Scientist: How does a binder cover a largely nonpolar helical patch while accommodating the charged side chains around it? That is the problem posed by this site on an acyl-CoA synthetase from Lactobacillus brevis.

The target sequence, possibly one domain of the protein, is: MAKLPQLLTRHFKKSEKEATKLQTSVPRAATEAEIAADTTELAVQLSRLNVGQGDHVLVCLEQAEVAAVVEKAVWRLGAQLHRLPATTTAVELEAALQAEPMTAMLVRDDLLGTVKAERSTVTRLVPLKTTTSVTLIRDRALVGHLPQTTA

The starting design, a 68-residue minibinder, is: SAERERRMQENLNDAKFLVKVLKQLNGKHPGETKSAKKMLRETIEVMKQEFPEALTPEFLAEVEEVLQ

Predicted complex (target, then binder):
Amino acid sequence: MAKLPQLLTRHFKKSEKEATKLQTSVPRAATEAEIAADTTELAVQLSRLNVGQGDHVLVCLEQAEVAAVVEKAVWRLGAQLHRLPATTTAVELEAALQAEPMTAMLVRDDLLGTVKAERSTVTRLVPLKTTTSVTLIRDRALVGHLPQTTA
Amino acid sequence: SAERERRMQENLNDAKFLVKVLKQLNGKHPGETKSAKKMLRETIEVMKQEFPEALTPEFLAEVEEVLQ
């Protein structure tokens, strides 16, 4: 007798009142209109945080749909996109950052400890309809002054 | 107040960014164009009500051009 409590509402972990982010526990396909709206809204959020031309933005996110929206937003800002596979480990990320410094990063939450530095600005972005909440890390030492090369 | 000045500058920057995005899209990507126009219209409406001093005639002409 499969005795499973009928806790389907647990999908959302009703803790979003506070530290929460909008992470849907029931994935669904996003419509083109939802993706386009989220792309525009995310681009505005990133622009408010001074992400734009001259920035090298590293993206390493778990969900392909979220990564796609983030990447389109980065393109609209005129920043240079540097994508790593969703499966990138912390050690691999450290190696990549040593080889090519970034001025801004959007990475899985489990990688935040790897990329955050004392002078970094860490901002949790407002959740969107089709994307999980993501965190922007800006390297204050490089904001507004980026070498012409990726290094 | 410092808070009002911050909100005013934030709205102006948003509107300027959305104008830039609409020029970059250049009528392509209909879904993004529609969303950017909607956000721009909403931002301009807030500015007309709360920060009318930030809306120069030159900037409003630019906004009208991209909203066509």

Colleague: All structures and binding outcomes here are computed predictions, not measurements. Initially, the binder's first helix lays F17 and L18 around target V44, while its E10 and D14 pair with target R48. Its second helix contributes E32, S35 and M39. Each round is compared with the baseline, the best design so far.

Scientist: What does F17H do?

Colleague: Predicted binding is much weaker. Binder F17 rests against target A43, V44, S47 and L77, whereas the histidine variant cannot be placed reliably. A smaller, more polar ring probably suits this greasy patch poorly.

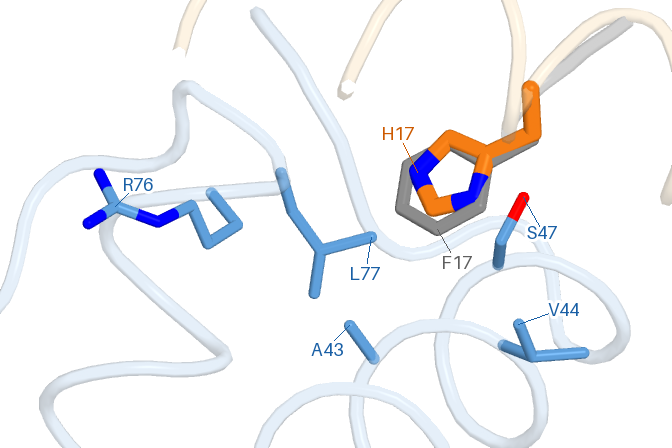
F17H is overlaid on the earlier pose near target V44 and L77, with the old side chain gray, the new one orange and target residues blue. Throughout, dashed lines are the polar contacts of just the one model drawn; a bond that most other predictions lack is treated as absent in the text.

Scientist: And D14S together with E32K?

Colleague: The pair is predicted to be severely damaging. Binder D14 and E32 form salt bridges with target R48 and R76 respectively, and without them no dependable arrangement emerges. Lysine may also repel that R76, but neither edit can be blamed alone.

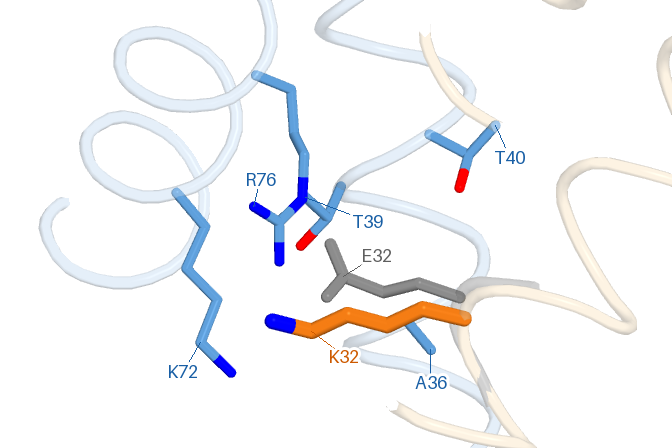
E32K is overlaid on the earlier pose near target A36, K72 and R76.

Scientist: What about H29E, in the loop between those helices?

Colleague: It greatly outperforms the start in silico and becomes the baseline. Histidine only grazes target R76, and glutamate lightly touches both K72 and R76. With so little direct contact, attraction to these positive charges is a plausible explanation.

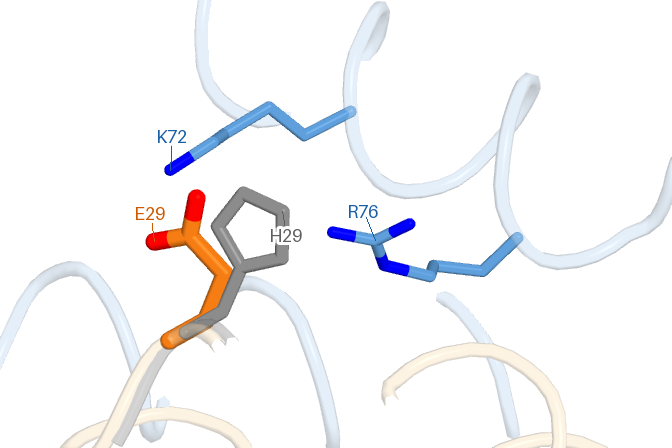
H29E is shown beside target K72 and R76.

Scientist: How does E29D compare?

Colleague: The predicted effect is negative, so glutamate stays. The shorter aspartate replaces those loose contacts with a salt bridge to target K72. That looks helpful, so the contacts do not explain the result.

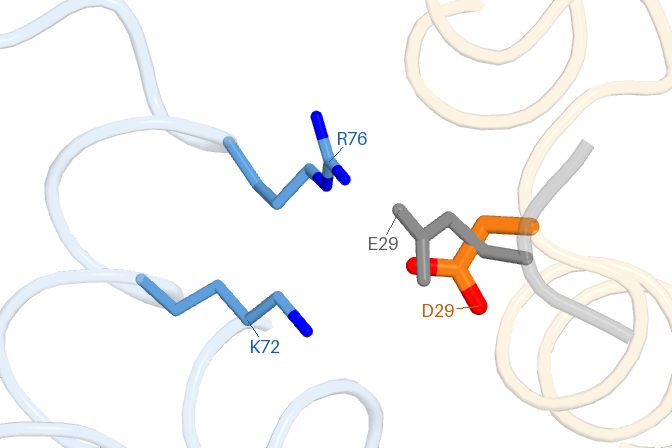
E29D appears with target K72 and R76.

Scientist: What happens with G31H, at the start of the second helix?

Colleague: It is computed to be favorable and is carried forward. Glycine scarcely reaches target A36, while histidine lies against target E32 and A33. The added surface may outweigh a loosened contact between binder S35 and target T40 as the binder shifts.

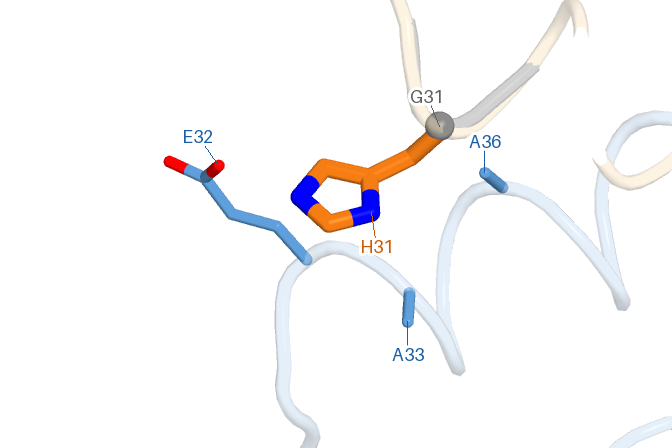
G31H is shown near target E32, A33 and A36, with the old binder overlaid on the new pose.

Scientist: And S35Y, a turn further along?

Colleague: It is predicted to be tolerated, without a gain, so serine remains. Serine skims target A33, A36, A37 and T40. In a shifted pose, tyrosine meets target A37, T40 and E41 and hydrogen-bonds to that glutamate. Extra contact need not mean improvement.

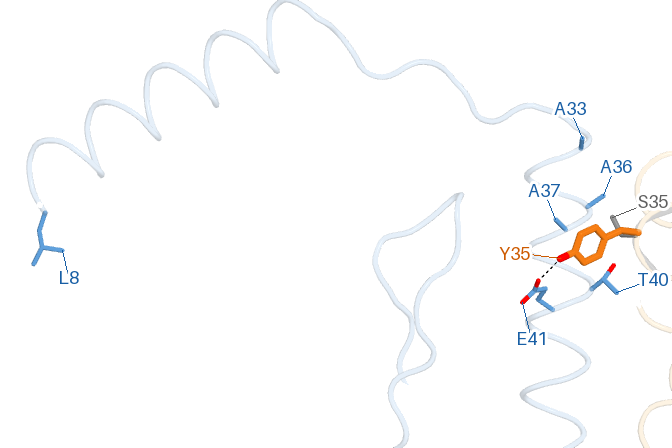
S35Y is drawn with target A37, T40 and E41.

Scientist: What comes of combining F17W and V46I?

Colleague: The combination underperforms badly in silico, with no trustworthy placement. Binder V46, in the second helix, has no consistent target contact. Tryptophan might crowd phenylalanine's seat by target V44 and L77, though this round cannot separate the edits.

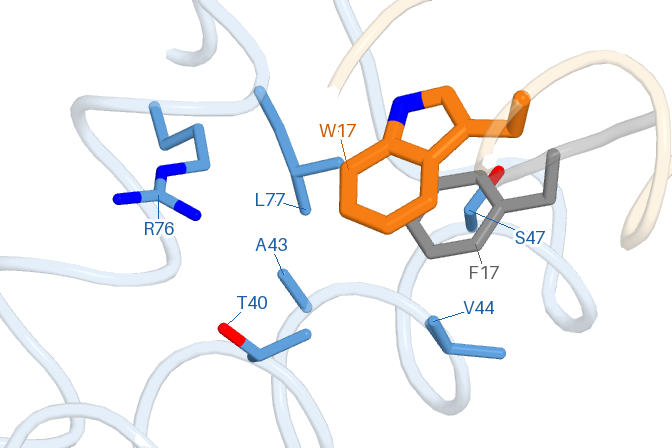
F17W is shown among target A43, V44, S47 and L77.

Scientist: How does T43E fare in the second helix?

Colleague: It is computed to be strongly unfavorable. The binder moves, trading threonine's faint contact with target F12 for glutamate's faint contact with target R48. Such marginal contacts leave the large loss unexplained.

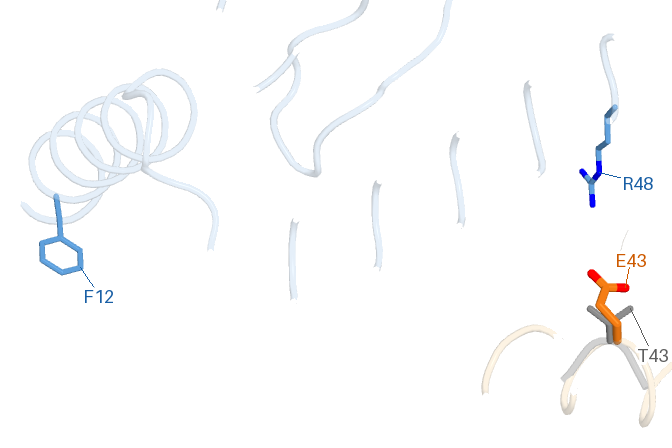
T43E appears near target F12 and R48.

Scientist: What about H31K?

Colleague: Predicted binding is weaker. Lysine keeps histidine's contacts with target E32 and A33 and adds a salt bridge to that glutamate, while the pose shifts. An exposed ion pair may not repay the cost of ordering a flexible side chain.

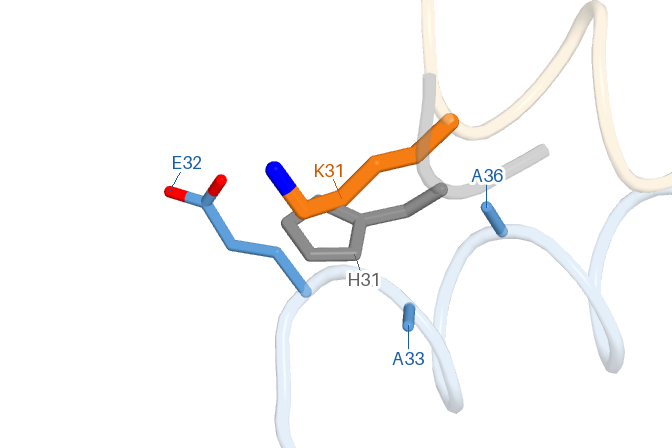
H31K is drawn beside target E32, A33 and A36.

Scientist: And A36Q with E42A, both in the second helix?

Colleague: The predicted effect is sharply negative, and the binder's position becomes uncertain. In the baseline, binder A36 just brushes target T40, and binder E42 makes no lasting contact. Glutamine could crowd the interface, or losing glutamate could unsettle the helix.

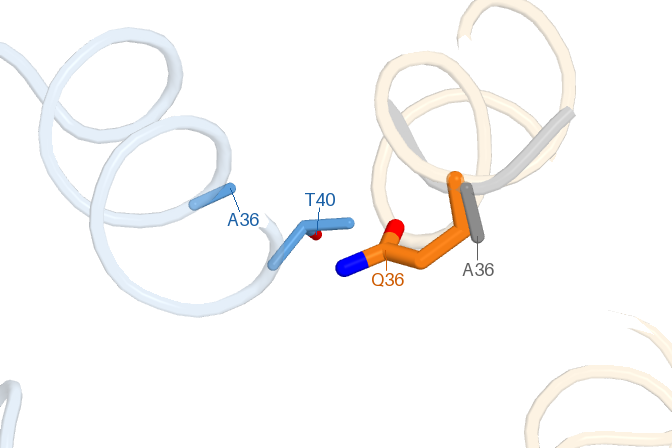
A36Q is overlaid on the earlier pose near target A36 and T40.

Scientist: What does Q24N do, late in the first helix?

Colleague: It underperforms in silico. Glutamine by now touches target R76 only lightly, and asparagine loses even that as the binder shifts. The amide, one carbon shorter, may lack the reach.

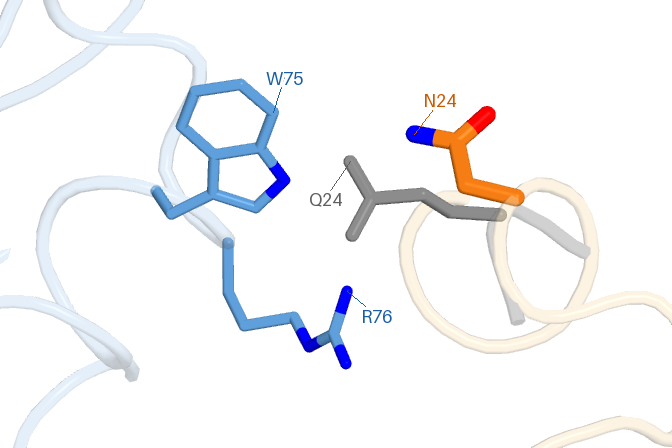
Q24N is shown with target W75 and R76.

Scientist: How about E10W plus D14Y?

Colleague: Together they are predicted to be highly damaging. Binder E10 leans on target R48 and binder D14 forms a salt bridge with it, but the variant has no credible docking. Added bulk, lost negative charge or both could be responsible.

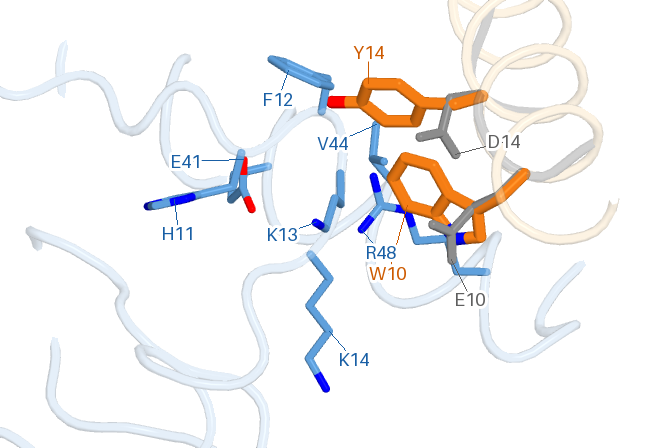
E10W and D14Y are overlaid on the earlier pose near target F12, V44 and R48.

Scientist: And L18Y alone?

Colleague: Predicted binding is far weaker. Leucine sits against target V44, a natural nonpolar pairing, while tyrosine leaves the complex poorly defined. Its rigid ring and hydroxyl probably fit that space badly.

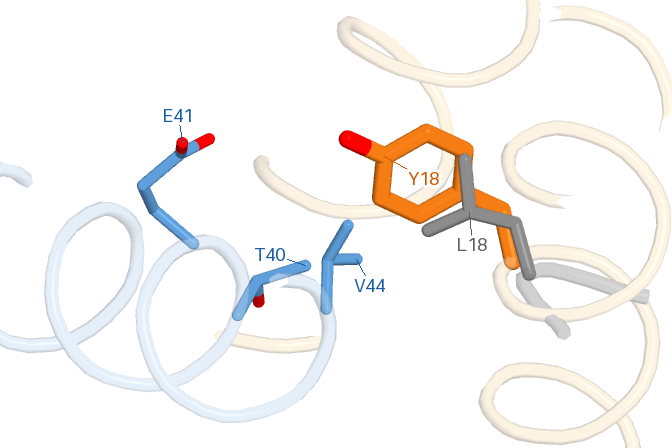
L18Y appears beside target T40, E41 and V44.

Scientist: What is the result for S35L?

Colleague: It is computed to be very unfavorable. Serine's glancing contacts around target A37 and T40 give way to an uncertain placement. Size alone cannot explain this, since tyrosine is tolerated. Leucine's branching or lack of a hydroxyl might.

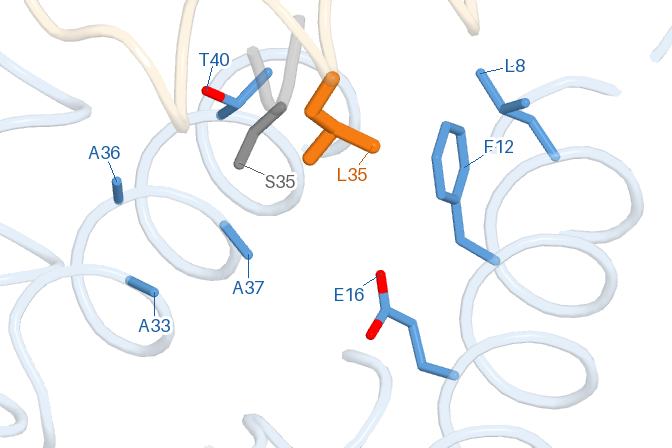
S35L is drawn with target A33, A36, A37 and T40.

Scientist: What if D14S comes with L18N?

Colleague: That variant underperforms heavily in silico. It removes the acid paired with target R48 and the leucine against target V44, and no convincing complex results. Burying a polar amide beside valine could be costly, though neither edit is isolated.

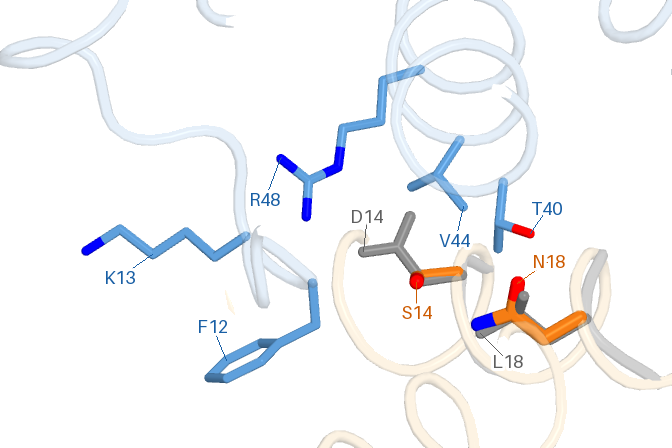
D14S and L18N are overlaid on the earlier pose near target V44 and R48.

Scientist: And D14A with K20R, both in the first helix?

Colleague: This pair is predicted to be advantageous and joins the baseline. Alanine gives up the salt bridge, only grazing target V44, S47 and R48. Where lysine has no steady contact, arginine hydrogen-bonds to the backbone of target L77. The binder shifts, bringing its F17 against target R76 and its S35 against target T40, while its L25 leaves that arginine. The new hydrogen bond or the reseating may help, but the credit belongs to the pair.

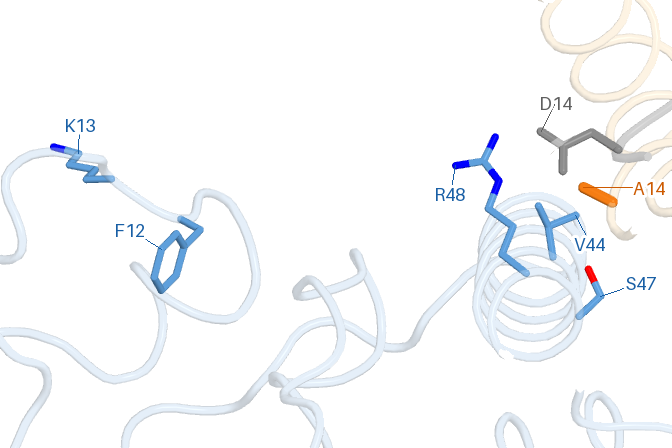
D14A is shown near target V44, S47 and R48.

Scientist: What does E10Q change?

Colleague: The predicted effect is neutral, and glutamate is retained. Both side chains rest against target R48, suggesting that the charge here matters little in this baseline.

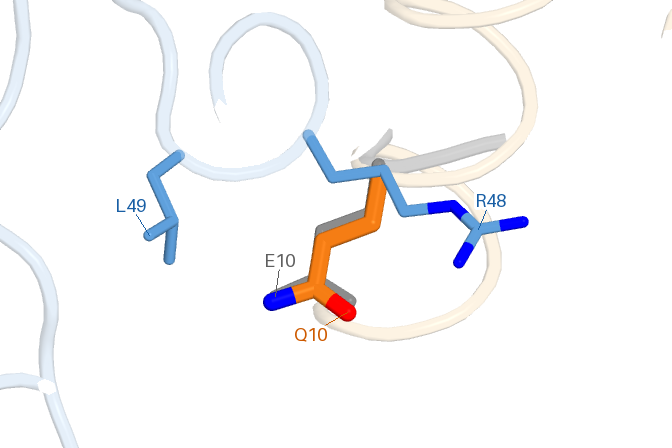
E10Q appears with target R48 and L49.

Scientist: How do F17I and S35R fare together?

Colleague: They make predicted binding much weaker. Isoleucine still meets target V44, S47 and L77 but loses A43 and R76. Arginine trades serine's contact with target T40 for target A37 and a salt bridge to target E41. Binder N13 and A14 gain contacts with target S47 and R48 respectively. However, binder R20 loses its hydrogen bond, binder H31 leaves target E32, and binder E32 loses a salt bridge to target K72. The losses apparently dominate, though either edit could cause them.

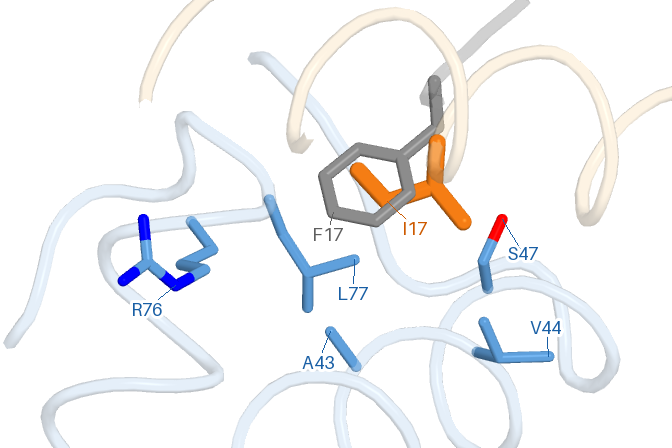
F17I is drawn among target A43, V44, S47, R76 and L77.

Scientist: Which design is best overall?

Colleague: The one carrying D14A, K20R, H29E and G31H. It far outperforms the start in silico, and its interface is confidently predicted.

Its sequence is: SAERERRMQENLNAAKFLVRVLKQLNGKEPHETKSAKKMLRETIEVMKQEFPEALTPEFLAEVEEVLQ

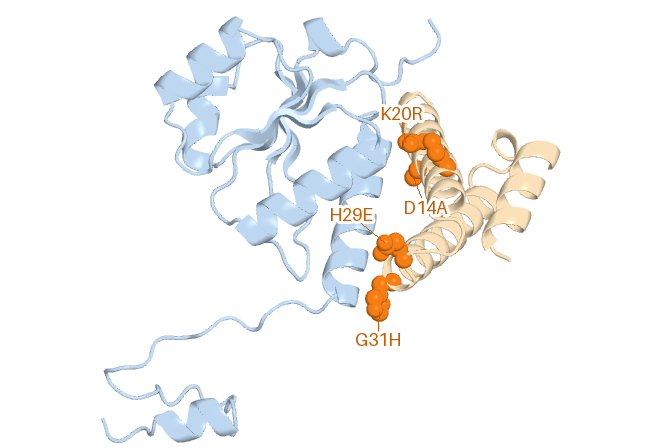
The whole final complex shows the target in pale blue and the binder in pale orange, with side chains that differ from the start as orange spheres.

Scientist: So what does this target want from a binder?

Colleague: The predictions favor a nonpolar center, with binder F17, L18 and M39 around target V44. At the rim, they favor binder glutamates at 29 and 32 near target K72 and R76, and histidine at 31 against target E32 and A33. They also favor binder R20 reaching the backbone of target L77, together with alanine at 14. Binder position 24 does better with glutamine than asparagine, 10 accepts glutamate or glutamine, and 35 accepts serine or tyrosine.

On the binder, they argue against histidine at 17, tyrosine at 18, leucine at 35 and glutamate at 43. Nor do they reward every salt bridge: aspartate at 29 and lysine at 31 each add one, yet weaken predicted binding.